The target was a putative Se/S carrier protein-like domain-containing protein from Clostridium, possibly a single domain of it: MKEYYIIIFKNTHDVINGEKFLKEKGVKVNVMPTPALITQSCGISIKIDSEYIDMVKKFVEQDQLVVKNIYRRNDRGYTQL

The starting design was a 93-residue minibinder: SRARVERLIQELERLLGDDSPETRAAIEEITRLFERELGLSAEEVVEWLIAQLNEPAGEVRKTMEHLAKKYPKHSRALRRFGRAALRAIARQQ

Modelled complex:
Amino acid sequence: MKEYYIIIFKNTHDVINGEKFLKEKGVKVNVMPTPALITQSCGISIKIDSEYIDMVKKFVEQDQLVVKNIYRRNDRGYTQL
Amino acid sequence: SRARVERLIQELERLLGDDSPETRAAIEEITRLFERELGLSAEEVVEWLIAQLNEPAGEVRKTMEHLAKKYPKHSRALRRFGRAALRAIARQQ
Repeated sequence: MKEYYIIIFKNTHDVINGEKFLKEKGVKVNVMPTPALITQSCGISIKIDSEYIDMVKKFVEQDQLVVKNIYRRNDRGYTQL
Repeated sequence: SRARVERLIQELERLLGDDSPETRAAIEEITRLFERELGLSAEEVVEWLIAQLNEPAGEVRKTMEHLAKKYPKHSRALRRFGRAALRAIARQQ
């Protein structure tokens, strides 16, 4: 499978705001079900392709995007960043 | 496996208190949607549907409404599941 990243937020409001922000920055996003193994989060998350991960990391580092966690998904499963 | 997916769907129907053909069809349509669009396995999708029953009703409502807007061709199935889930959550109170 092609590797991608999942941005986890604490609630649905933050997902909706994050989707809007990332789209405005030109990031290709897709809302998805939060994997059931990821607890203490809302039921939806944001999927992004690997090409956007460095941009997203910078947004988080600069406090422009407030997230709970980010996971990498590939054939080996999920890895928290 | 298909056998494990069927057991998970039957568990979901039991937890919903709804084994109607219409709700079963909605579960299956949502599963195919997320397999196709998001690359999730059928087991992962049904496990997620079950997990919604342990969330606050307000969060489930927001999640299902958002997904129905995002996938308008599947909004009837998404809202059908959402209504069944919200009814099940309400019975737990």

The site centred on a largely nonpolar patch formed by target V31, M32, P33 and I44. Binder F34, L38, L40 and W48 gathered around target P33, while binder helix 4 lay along target T12, I16, V31 and I44. Polar contacts included those of binder E44 with target R73 and Y78, and binder E59 with target T12.

Nothing was measured in a laboratory: every structure and effect came from computational prediction. Each mutant was made from, and compared with, the best design so far, called the parent sequence.

## Mutant 1: L40E

Following L40E, the complex showed impaired predicted binding. The leucine, in a binder loop, had rested against target P33, and the mutant could not be placed reliably on the target. A carboxylate is costly to strip of water, so it probably made a poor partner for the nonpolar proline ring.

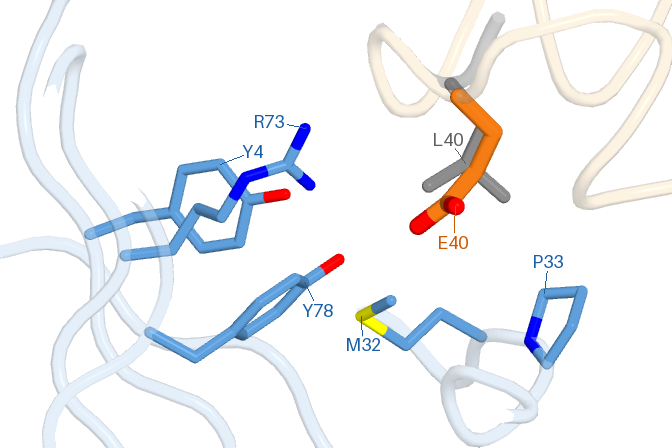
L40E, with the old side chain in gray, the new one in orange, and target Y4, M32, P33, R73 and Y78 in blue. Each close-up shows one of several predicted models, with close polar atoms joined by dashes; the text goes by what most predictions agree on, which may be fewer bonds.

## Mutant 2: W48V

Next came W48V, in binder helix 3, and modelled binding was greatly diminished by it. The tryptophan had covered target P33 and hydrogen-bonded to the backbone of target G43. No dependable pose emerged with valine, which has neither the broad ring nor a side-chain donor and presumably could fill neither role.

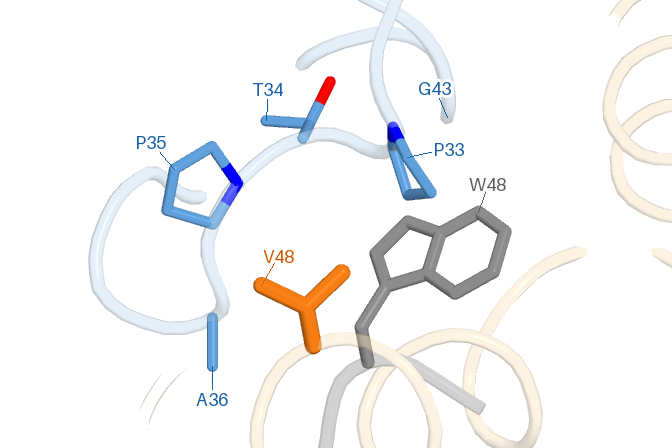
W48V beside target P33, T34, P35, A36 and G43.

## Mutant 3: E44I

Against the target, the E44I mutant was predicted to perform far worse than the parent sequence. From helix 3, the glutamate had formed a salt bridge with target R73 and a hydrogen bond to target Y78. An isoleucine side chain can make neither, a likely reason for the loss, although the mutant's placement was uncertain.

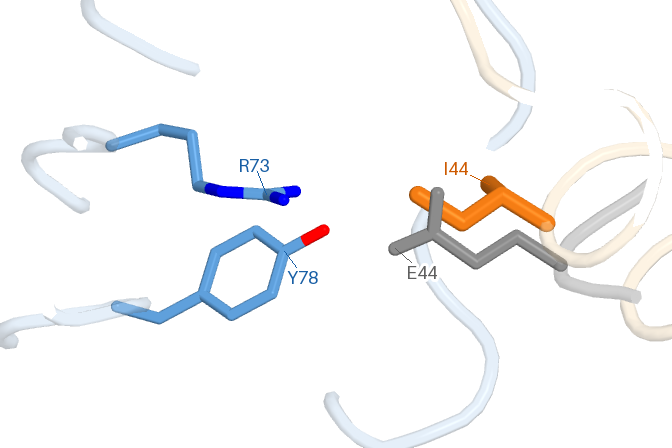
E44I with target R73 and Y78.

## Mutant 4: W48D and T63H

With W48D and T63H together, the complex showed severely impaired binding in the prediction and had no well-defined arrangement. Aspartate removed the ring that had met target P33 and G43. In helix 4, histidine added bulk where threonine had only grazed target T12, G43 and I44. Judging from W48V, losing the tryptophan may have been enough, but the changes were not separated.

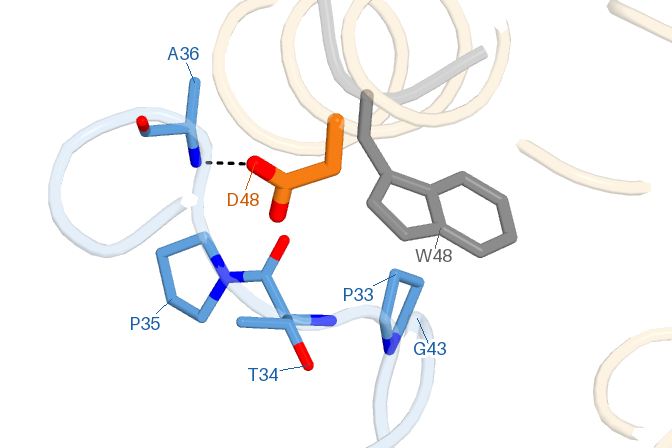
W48D near target P33, T34, P35, A36 and G43.

## Mutant 5: E59I

E59I was examined in helix 4, and predicted binding was diminished by it. The glutamate had hydrogen-bonded to both the backbone and the side chain of target T12. The mutant gave no trustworthy pose, plausibly because a hydrocarbon side chain left those polar groups without a partner.

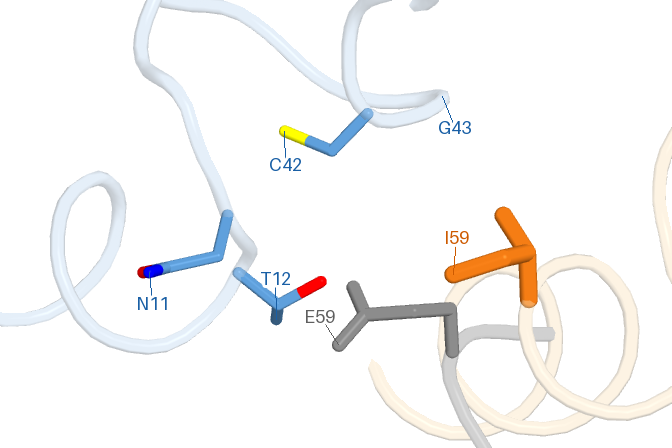
E59I with target N11, T12, C42 and G43.

## Mutant 6: E55Q

The E55Q mutant performed far better than the parent sequence in the modelling. In a binder loop, glutamate had only brushed target S41, whereas glutamine hydrogen-bonded to its backbone. Binder E59 also gained contact with target N11, and binder T63 a hydrogen bond to target T12.

Glutamine keeps roughly the shape of glutamate but is neutral and can donate a hydrogen bond, which probably suited the exposed backbone of this target loop. The mutant became the parent sequence.

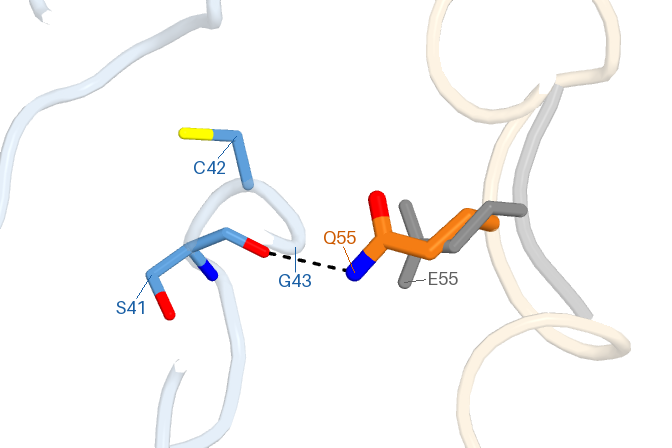
E55Q beside target S41, C42 and G43.

## Mutant 7: Y71F

After Y71F, the complex showed essentially unchanged predicted binding. This loop tyrosine had lain at the edge of target N30 and V31, and phenylalanine made no lasting contact. Nearby, binder K70 exchanged its hydrogen bond to target N30 and contact with target V31 for a salt bridge to target E19, close to the like charge of target K23. The hydroxyl appeared dispensable, but the change was not kept.

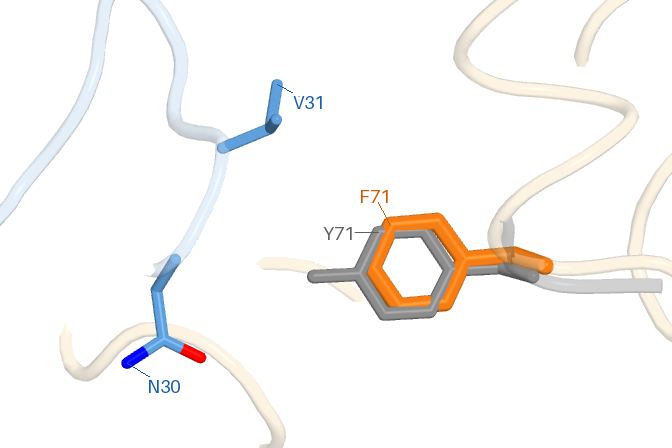
Y71F with target N30 and V31.

## Mutant 8: L40F

Here the change was L40F, which sharply diminished computed binding. Phenylalanine lay against target M32 as well as P33, the leucine's partner, so the contacts alone did not explain the drop. Taken with L40E, the result suggested that this position needed leucine's size and shape as well as its nonpolar character.

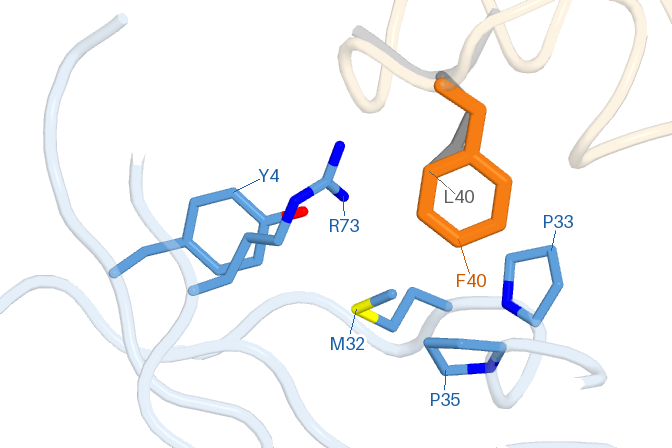
L40F among target Y4, M32, P33, P35 and R73.

## Mutant 9: E47I and W48Y

The mutant carrying E47I and W48Y was predicted to fare far worse than the parent sequence, and its position on the target was unresolved. Binder E47 had scarcely reached target A36, while W48 had engaged target P33 and G43. Tyrosine is aromatic and can donate a hydrogen bond, but perhaps with unsuitable geometry here. A contribution from E47I could not be excluded.

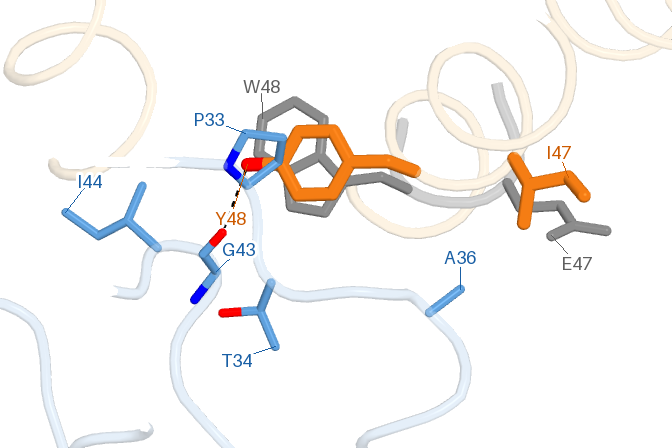
W48Y and E47I with target P33, T34, A36, G43 and I44.

## Mutant 10: L12A and S75A

Following L12A and S75A, the complex showed improved predicted binding. Neither position, in binder helices 1 and 5 respectively, had consistent contact with the target before or after. Binder W48 lost its packing against target G43, and binder K70 its hydrogen bond to target N30, so the contacts offered no explanation. Alanine favors helices and may have adjusted the binder's own fold. Both changes were carried forward, with neither credited alone.

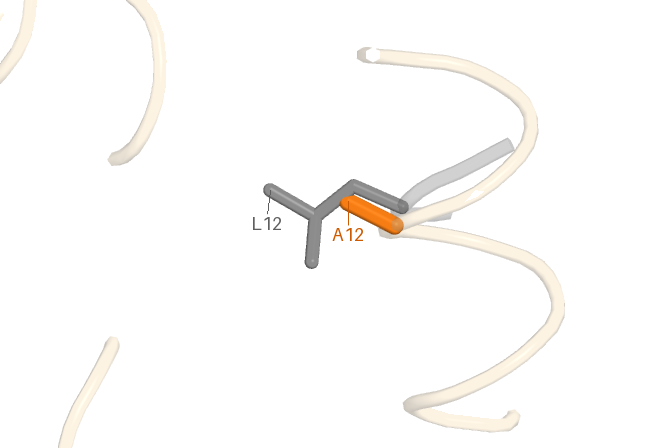
L12A, with no target residue near enough to be drawn.

## Mutant 11: T63S

T63S was tried in helix 4, and modelled binding was enhanced by it. Threonine had hydrogen-bonded to target T12, whereas serine settled against target I44. Binder K70 gained a salt bridge with target E19 while approaching target K23, although the same pairing had accompanied Y71F without benefit. Removing a methyl group may have let the helix sit more comfortably. T63S joined the parent sequence.

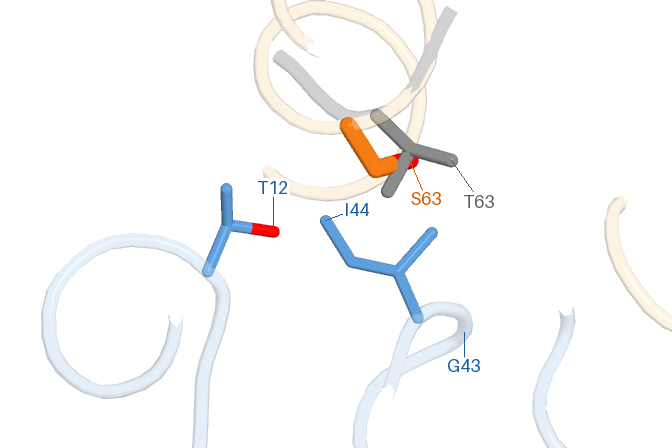
T63S beside target T12, G43 and I44.

## Mutant 12: L38E and Q55E

The mutant combining L38E and Q55E performed worse than the parent sequence in the prediction. In helix 2, E38 kept the leucine's contact with target M32 and added a salt bridge to target K47. Binder E55, however, only skimmed target S41 and C42, where glutamine had made a backbone hydrogen bond and a packing contact respectively. Binder K70 also lost its bridge to target E19. Undoing E55Q probably contributed, while the effect of L38E alone remained unknown.

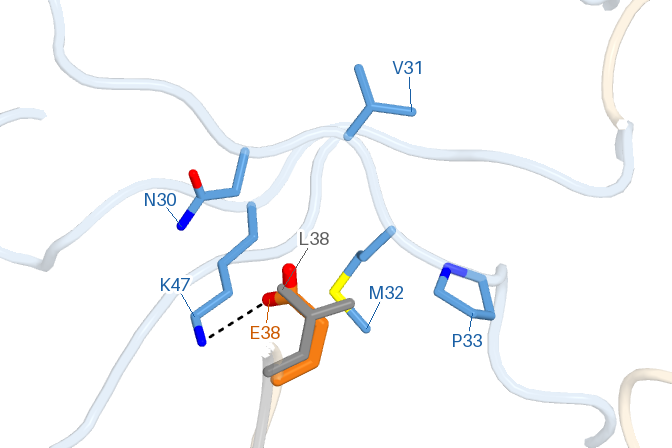
L38E with target N30, V31, M32, P33 and K47.

## Mutant 13: E47L

With E47L, the complex showed about the same computed binding. Glutamate and leucine alike made only glancing contact from helix 3 to target A36, so the position seemed too peripheral for its charge to matter. This tolerance pointed toward W48Y as the likelier problem in mutant 9. The parent sequence was retained.

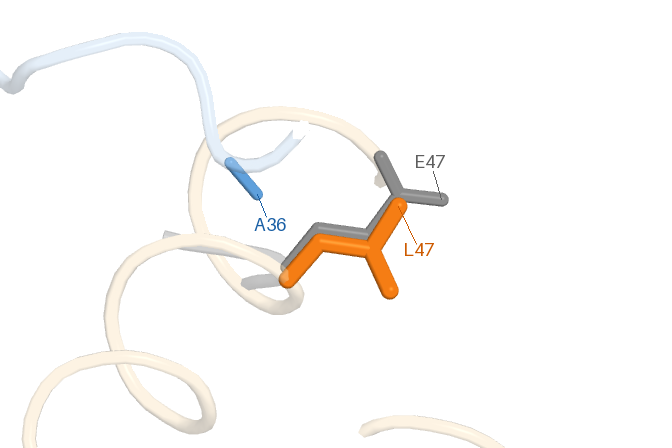
E47L near target A36.

## Mutant 14: K62L

When K62L was examined in helix 4, predicted binding was largely unaffected. Lysine had leaned on target T12, and leucine reached both T12 and I16 of the target. Leucine could apparently stand in for the hydrocarbon part of lysine, but the added contact brought no clear advantage, and the change was set aside.

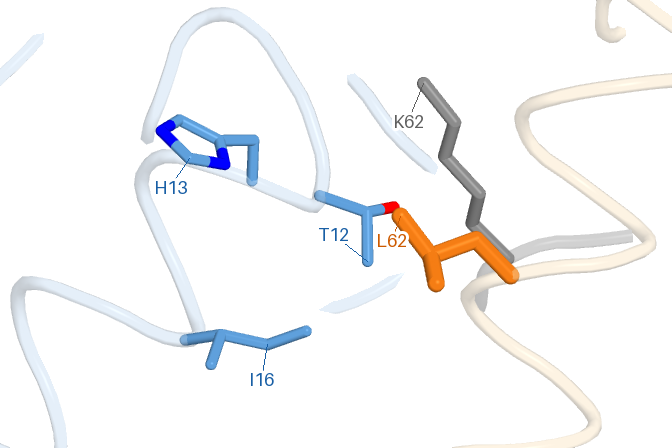
K62L with target T12, H13 and I16.

## Mutant 15: L40R and E59D

Against the target, the mutant with L40R and E59D was predicted to do far worse than the parent sequence. Arginine kept the leucine's contact with target P33, hydrogen-bonded to its backbone and reached target P35. Aspartate preserved the glutamate's contacts with target N11 and T12, and added a hydrogen bond from its own backbone to T12.

Other contacts appeared too, but the salt bridges from binder E44 to target R73 and from binder K70 to target E19 were lost. A longer, charged residue at position 40 or a shorter one at 59 may have shifted the binder, and either could have been responsible.

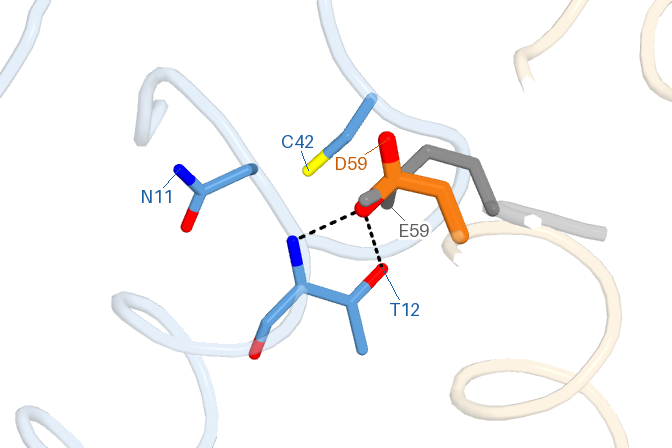
E59D beside target N11, T12 and C42.

## Mutant 16: E59N and L67M

Following E59N and L67M, both in helix 4, the complex showed greatly impaired modelled binding. Asparagine lost the glutamate's hydrogen bonds to target T12 and its contact with target N11. Methionine kept the leucine's contact with target I44 and extended to target M32 and P33, while binder K70 lost its bridge to target E19. The missing hydrogen bonds were a plausible cause, as with E59I, though methionine may also have crowded the patch.

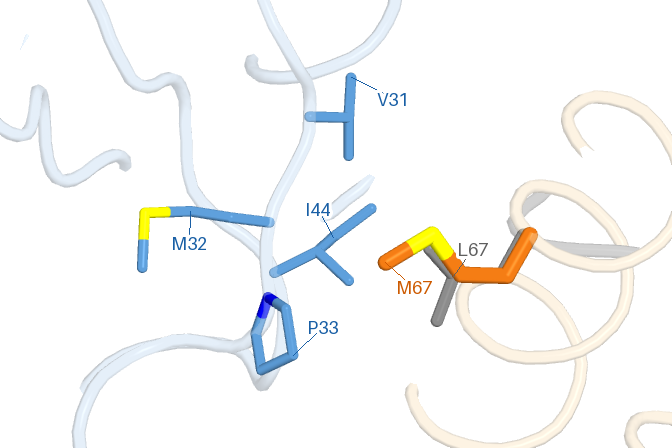
L67M among target V31, M32, P33 and I44.

## Mutant 17: I50M

I50M was tried in helix 3 and left predicted binding much as it was. Neither residue engaged the target persistently, and exchanging one nonpolar side chain for another presumably disturbed little. The change was not carried forward.

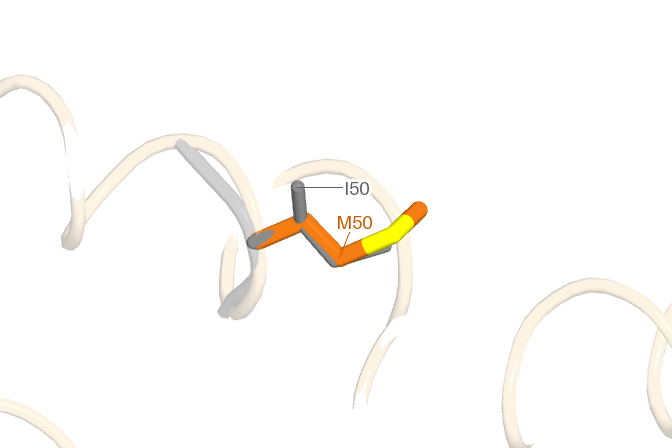
I50M, with no target residue within drawing range.

## Mutant 18: Q92R

The Q92R mutant performed on par with the parent sequence in the prediction. Near the end of helix 5, neither glutamine nor arginine held a contact with the target, so the added charge probably had no partner there. The parent sequence stayed in place.

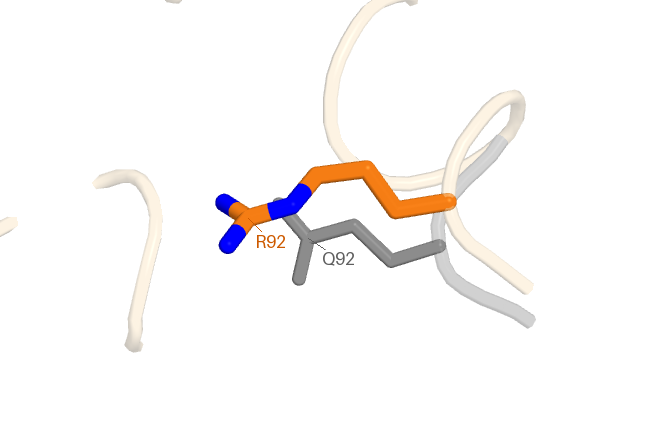
Q92R, with no target residue close enough to show.

## What the predictions favored

The best design carried L12A, E55Q, T63S and S75A, had a confidently modelled interface, and was predicted to bind far better than the start: SRARVERLIQEAERLLGDDSPETRAAIEEITRLFERELGLSAEEVVEWLIAQLNQPAGEVRKSMEHLAKKYPKHARALRRFGRAALRAIARQQ

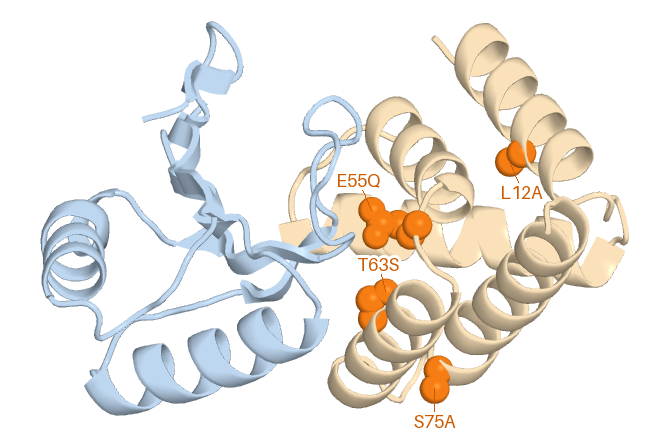
The whole final complex, with the target in pale blue, the binder in pale orange and the side chains changed by L12A, E55Q, T63S and S75A as orange spheres.

The predictions favored a closely fitted nonpolar cluster over target M32 and P33, built from binder F34, L38, L40 and W48. Leucine was preferred at position 40, and tryptophan at 48, where it also hydrogen-bonded to the backbone of target G43. Along binder helix 4, a small serine was preferred at 63, joining H66 and L67 against target I44, while binder H66 and K70 made polar contacts with target E19.

Around that core, the favored polar residues were glutamate at binder 44 for target R73 and Y78, neutral glutamine at binder 55 for the backbone of target S41, and glutamate at binder 59 for target N11 and T12. Binder positions 47, 50, 62, 71 and 92 each tolerated the single change tried.

The predictions argued against charge or aromatic bulk at binder 40, a carboxylate at 55, and replacing W48, E44 or E59. Extra contacts did not by themselves improve predicted binding, and the designs that fared best kept both the nonpolar cluster and its polar anchors.